# A helical minibinder for an Acuticoccus integron protein

How could a helix grip a surface that was only partly greasy? This site, on an Acuticoccus protein annotated as an integron, mixed leucines with acidic side chains and exposed loop backbone. A binder had to cover the hydrophobic parts without stranding the polar groups beside them. Nothing here was made or assayed; every structure and outcome was computed.

Target: MRRPVAATLAIVLTGLMAAVPPTFGATVTQDDSHDVLIEIGGDASVNACAQSGAVVDAGKDGAVVRRGPSEDYGLLDQLVDGTSVFVCATEGSWLAVVYGSGDCGVSEPWPEKKTYNGPCLSGWLPASRVKIIAG

Starting binder: QPLFDISQLSPEEQEEFKRLMQKQKNTRQNIYNLAEAQGREPDEEEIAELLERQSGIRLDDPEFDENQQRLEALERQQQ

Modelled complex:
């Protein structure tokens, strides 16, 4: 026997508030628009971001910057070919990058490993979309 | 009502505002660059949504624009 659409049996599931898709027009986006928390530094003898590179092979849709180091993480940004990036860490085939104009504050050593909280943007890019230029 | 005067901020608060303003400029530049590569015009709502997604900054806050202008003026005085 089929129940009415607006009030699905999902209400029977304590702690499972929406076993069905969100209600149209009332969808609550739980995703954060916040920057990815990138921990960099921790070696006083090298810059916090020891390499730099440029985005390559981005296509018209851009190279996808994600909140974490896999395709399972949400999209954060899309970068065009030639975008300069600082490369700050590697996780598998993904690079933690810091990018943007102005002083990002990552071309100096950070003795303690900490979250990037500077004026530039940050996130994770596939290594295949970055050509290392220096470092 | 007196407007928020960034010259009255502590040094730490001034640095925070500078950080946020620079992040906004970077977000705008990225959106403009992407739109140009795609052959389309950038959309101000797209910029606002991305900025909130990346940093929690709301572009519809009038204090934000005024503080940006004042901070830029203070930086010019230091040159």
């Amino acid at each position: 026997m089929r129940r009415p659409v607006a009030a699905t049996l999902a209400i029977v599931l304590t702690g499972l508030m929406a076993a069905v898709p969100p209600t149209f027009g009332a969808t609550v986006t739980q995703d954060d628009s916040h920057d990815v928390l990138i921990e960099i530094g921790g070696d006083a003898s090298v810059n916090a971001c020891a390499q730099s590179g440029a985005v390559v092979d981005a296509g018209k849709d851009g190279a996808v910057v994600r909140r974490g180091p896999s395709e399972d993480y949400g999209l954060l940004d899309q970068l065009v070919d030639g975008t300069s990036v600082f490369v700050c860490a590697t996780e598998g085939s993904w690079l933690a990058v810091v990018y943007g104009s102005g002083d990002c504050g990552v071309s100096e050593p950070w003795p303690e490993k900490k979250t990037y909280n500077g004026p530039c943007l940050s996130g994770w890019l596939p290594a295949s979309r970055v050509k290392i230029i220096a470092g | 009502q007196p407007l928020f005067d960034i010259s009255q901020l502590s040094p730490e608060e001034q640095e925070e505002f500078k950080r946020l303003m620079q992040k906004q400029k970077n977000t705008r530049q990225n959106i403009y660059n992407l739109a140009e590569a795609q052959g389309r015009e950038p959309d101000e709502e797209e910029i606002a949504e991305l900025l909130e997604r990346q940093s929690g900054i709301r572009l519809d806050d009038p204090e934000f624009d005024e503080n940006q202008q004042r901070l830029e003026a203070l930086e010019r005085q230091q040159q």

The binder's first helix ran from the target's N117–L121 stretch to its K60, while the second lay by target L76 and D77.

## L50R

Binder L50, in the second helix, began against target L76. Arginine was predicted to be advantageous and was carried forward. The binder shifted, and R50 formed a salt bridge to target D77 and a hydrogen bond to Q78, suggesting that this edge suited a long polar side chain.

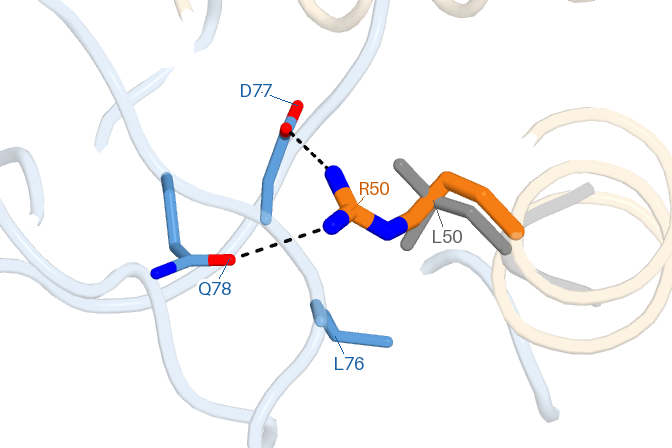
L50R by target L76, D77 and Q78, with the old binder overlaid on the new pose (old side chain gray, new orange, target residues blue). In every panel, a dashed line is a polar contact in that particular model; the text goes by what most predictions agree on, which may be fewer bonds.

## N30H

Binder N30, in the first helix, hydrogen-bonded to target D77. The histidine mutant ranked worse and was dropped. Its ring rested on target L79 and Y99 without that bond, so added surface contact apparently could not replace a well-placed amide.

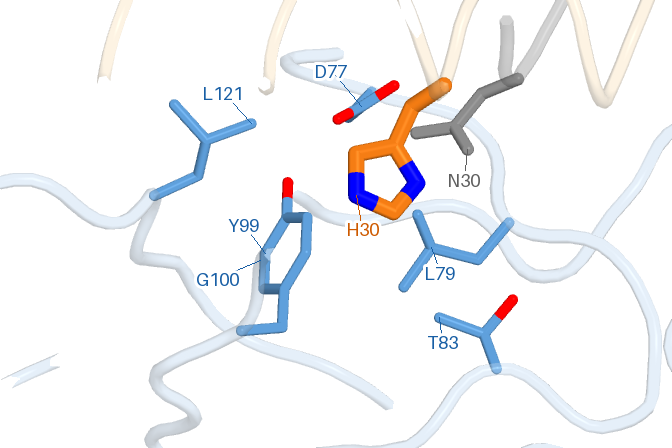
N30H among target D77, L79 and Y99.

## R19M and Q38E

Binder R19 hydrogen-bonded to target N117, and binder Q38 to the backbone of target K60. Replacing both gave a predicted loss, and the mutant was discarded. Both bonds vanished, and E38 sat near target D61. Repulsion between those acids was plausible, though neither mutation was isolated.

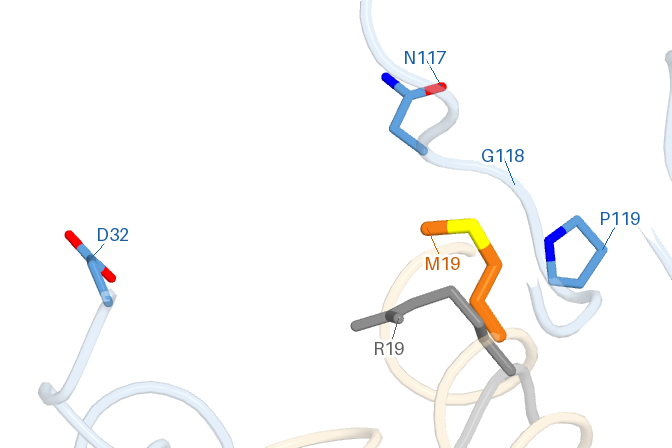
R19M beside target N117, G118 and P119.

## L34T

Binder L34 covered target Q78 and V80. With threonine, predicted affinity was lower, so leucine stayed. T34 hydrogen-bonded to the target's Q78 backbone but gave up the packing, as binder N33 did with target V80. The lost cover probably outweighed the new bond.

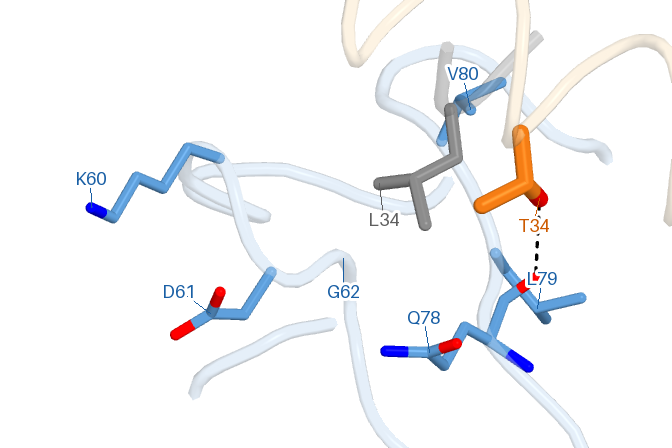
L34T near target Q78, L79 and V80.

## T27F and N30D

Binder T27 only grazed target L121, while binder N30 bonded to target D77. This pair was predicted to be severely damaging and was abandoned. No reliable complex emerged. Aspartate may have repelled target D77, or phenylalanine may have crowded the interface.

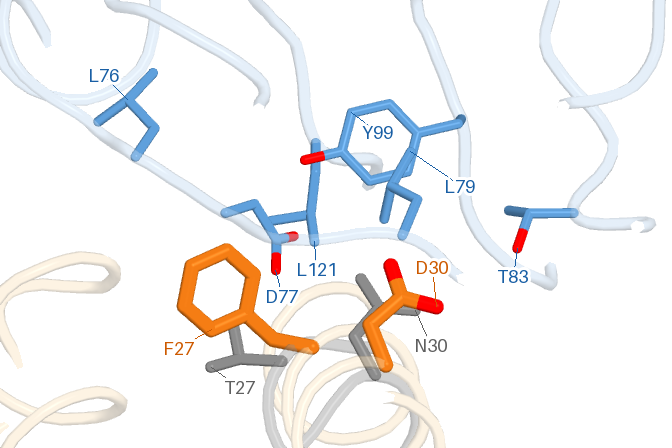
T27F and N30D overlaid on the earlier pose, near target D77 and L121.

## L34V and Q54W

Binder L34 lay over target Q78 and V80; binder Q54 touched target L76 and L121 and hydrogen-bonded to D77 and Y99. The mutant ranked far worse and was rejected. Its placement was uncertain, leaving a shortened side chain and a bulky ring both under suspicion.

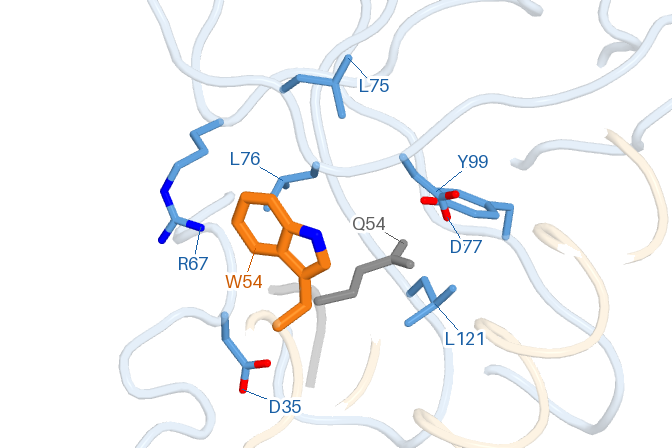
Q54W near target L76, D77, Y99 and L121.

## F17W, Q22E, L34Y and Q38E

Binder F17 had no lasting contact, Q22 and Q38 bonded to the backbone at target S101 and K60, and binder L34 covered target V80. A large predicted loss ruled out this combination. The model could not place it reliably. Glutamate cannot donate hydrogen bonds as glutamine does, which may have contributed.

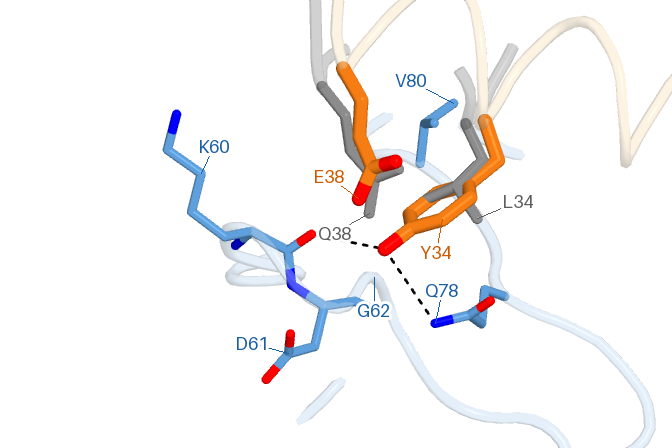
L34Y and Q38E near target K60, D61, Q78 and V80.

## R19Q, N26M, N30K and L34R

Along the first helix, R19, N26 and N30 hydrogen-bonded to target N117, S101 and D77 respectively, and binder L34 met target V80. Changing them together was expected to reduce affinity sharply, and none was kept. Without a trustworthy pose, blame could not be divided.

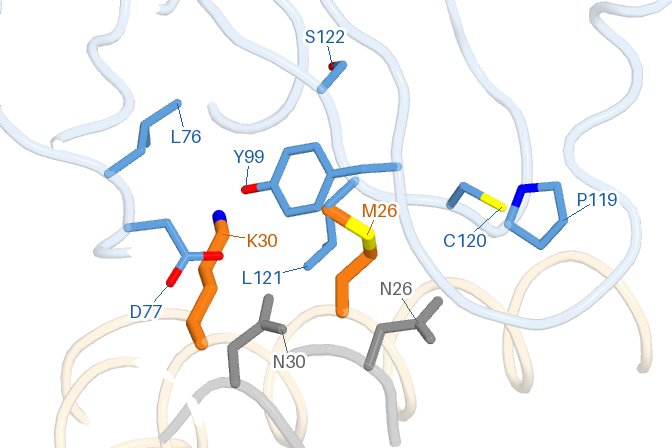
N26M and N30K overlaid on the earlier pose, near target D77, Y99 and L121.

## K23L and Q54Y

Binder K23 formed a salt bridge with target D35, and binder Q54 bonded to target D77 and Y99. This mutant ranked worse than the best design so far and was set aside. L23 reached target P119 and Y54 still touched target L76 and L121, but those polar links disappeared, perhaps leaving their partners unsatisfied.

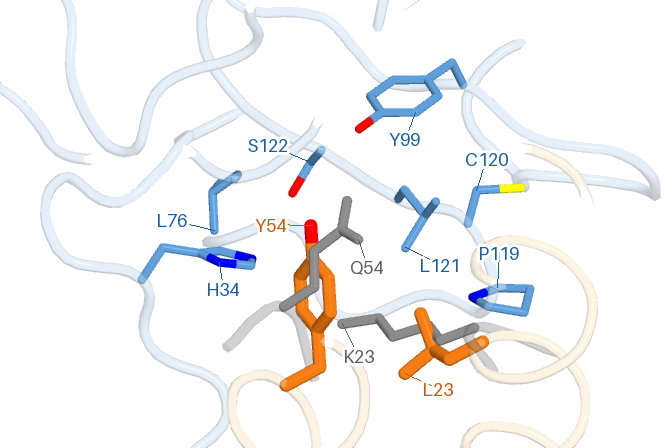
K23L and Q54Y near target L76, Y99, P119 and L121.

## I57V and R70S

Neither binder I57, in a loop, nor R70, in the third helix, consistently touched the target. The result was a predicted gain, and both mutations were retained. The new residues also stayed clear, and binder Q54 even lost its bonds to target D77 and Y99. The contacts did not explain the improvement.

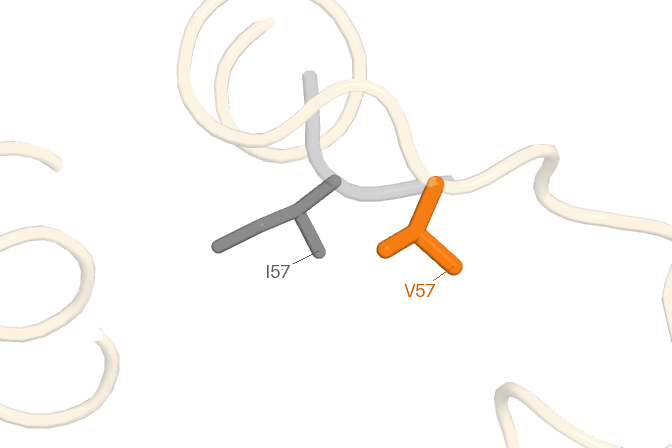
I57V, with the old binder overlaid on the new pose and no target residue close enough to draw.

## Q22A

Binder Q22 bonded to the target's S101 backbone and leaned on P119. Alanine was predicted to be tolerated, but with no advantage it was not adopted. It kept the proline contact, and binder Q54 regained target D77. The glutamine's hydrogen bond therefore seemed dispensable.

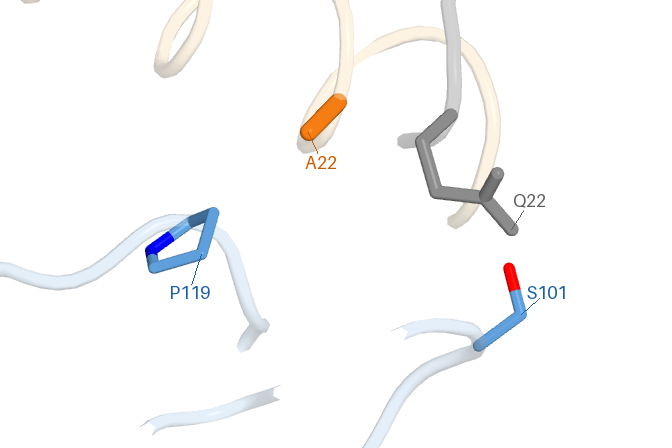
Q22A beside target S101 and P119.

## E13I and R19Q

Binder E13 had no regular partner, whereas binder R19 bonded to target N117. Predicted affinity was essentially unchanged, and neither mutation was kept. I13 brushed target T8, and Q19 still lay on target G118 and P119 without the bond. That bond was apparently not essential, at least in this pairing.

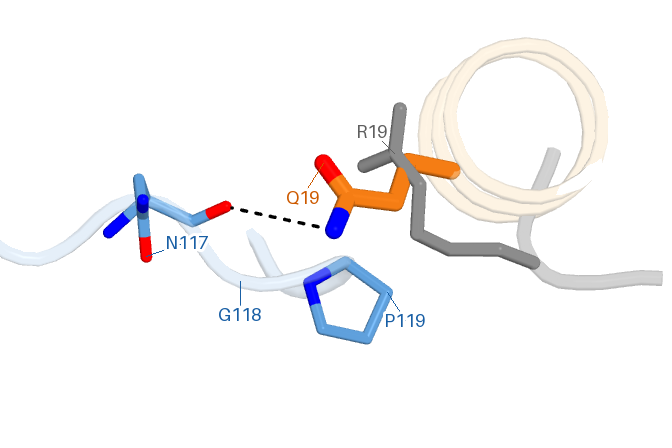
R19Q beside target N117, G118 and P119.

## Q24R and N67Y

Binder Q24 made no persistent contact, and binder N67, in the third helix, touched target V5. The mutant ranked better and became the best design so far. Neither new residue engaged the target, but binder K23 and Q54 found the backbone at target G118 and S122. Any benefit was probably indirect.

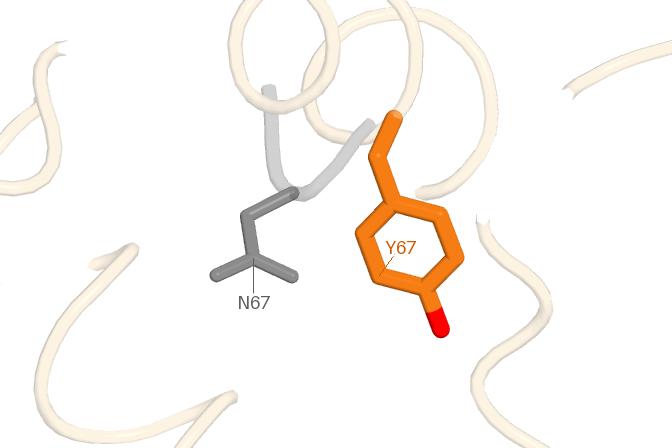
N67Y, with the old binder overlaid on the new pose and no target residue within drawing range.

## Q22R, K25R, D60S and D61K

Of these binder residues, only Q22 engaged the target, at S101 and P119. Together the mutations were expected to enhance affinity, and all were carried forward. R22 kept those contacts, touched target G102 and added a backbone bond at D103. Its reach may have helped, but so might the binder's more positive charge near an acidic site.

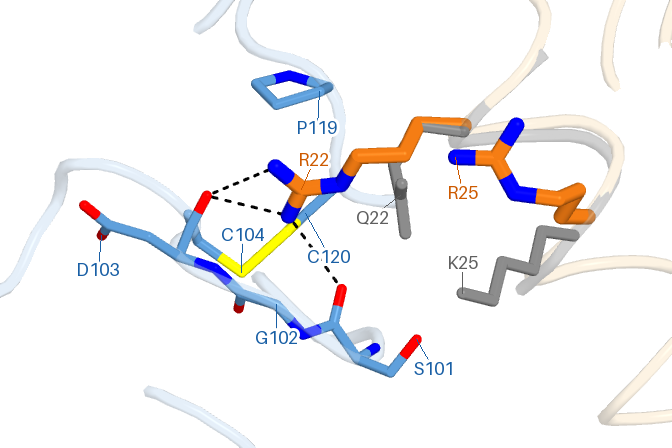
Q22R and K25R near target S101, G102, D103 and P119.

## I31A and S55T

Binder I31 had no stable partner, and binder S55 skimmed target Q30, D31 and D32. Predicted affinity was higher, making this the best design so far. A31 stayed clear and T55 just reached target Q30. Binder Q54 recovered target D77 and L121, while binder K23 and R50 lost their salt bridges. Those bridges were evidently not required, and the gain had no clear source.

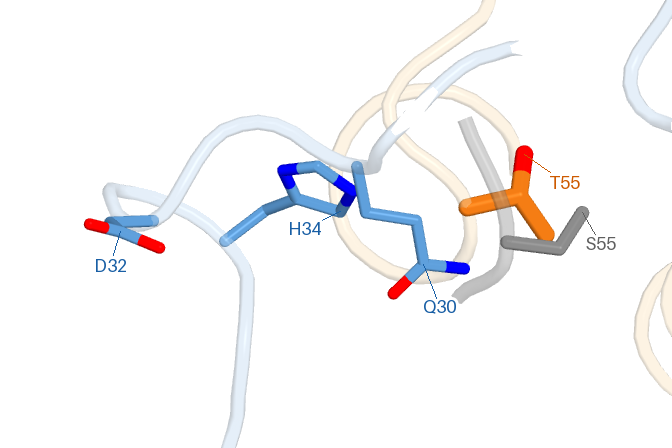
S55T near target Q30, D32 and H34.

## N30R and Q38Y

Binder N30 bonded to target D77, and binder Q38 to the target's K60 backbone. The mutant ranked far worse and was discarded. The binder docked differently, with R30 bonding to target Y99 and the S122 backbone, and Y38 lying on target L75. The larger side chains may not have fitted the earlier arrangement.

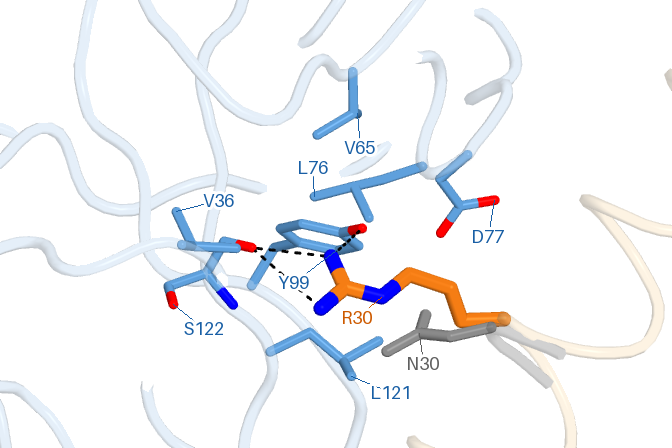
N30R near target D77, Y99 and S122, with the old binder overlaid on the new pose.

## F17Y, R22A, R53L and G56A

Binder R22 bonded to the backbone at target S101 and D103, and binder R53 held target R67 and L75. Binder F17 and G56 made little or no contact. The combination was predicted to be damaging and was dropped. Y17 met target F24 and A56 brushed target T27, but A22 and L53 lacked the arginines' hydrogen bonds, a likely cost that could not be assigned to either.

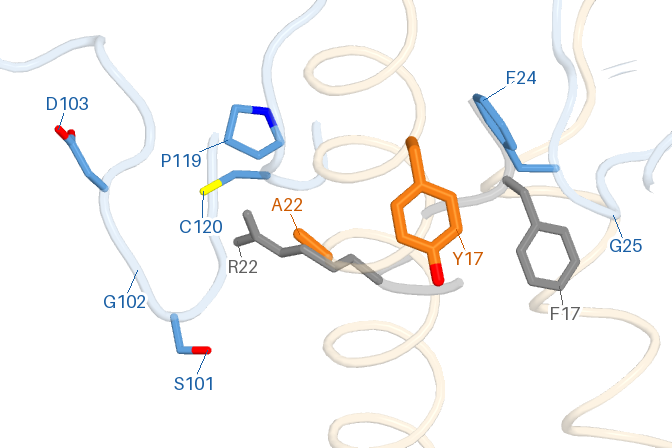
R22A and F17Y near target F24, S101, D103 and P119.

## What this target wanted

The best design overall came from the I31A and S55T mutant and also carried Q22R, Q24R, K25R, L50R, I57V, D60S, D61K, N67Y and R70S. It ranked far better than the start, with a confidently predicted interface.

Final binder: QPLFDISQLSPEEQEEFKRLMRKRRNTRQNAYNLAEAQGREPDEEEIAERLERQTGVRLSKPEFDEYQQSLEALERQQQ

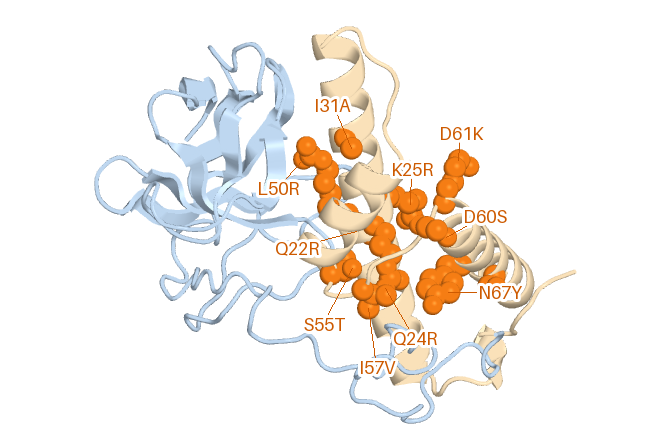
The final complex, with the target pale blue, the binder pale orange and side chains changed from the start as orange spheres.

The predictions favored a compact amide at binder position 30, facing target D77, and leucine at 34, covering target Q78. Arginine was preferred at binder position 50, where it finally bonded to target Q78 without its salt bridge.

Evidence was weaker for residues changed only in groups. Binder N26, Q38 and Q54 supplied amides to target S101, the K60 backbone and D77 respectively, while binder R53 held the backbone at target L75. Binder positions 19 and 22 covered target P119; both ended as arginine but tolerated smaller residues in some settings.

The predictions argued against acids facing target D61 or D77, bulky replacements at binder positions 30 and 54, and trading the packing at position 34 for a hydrogen bond.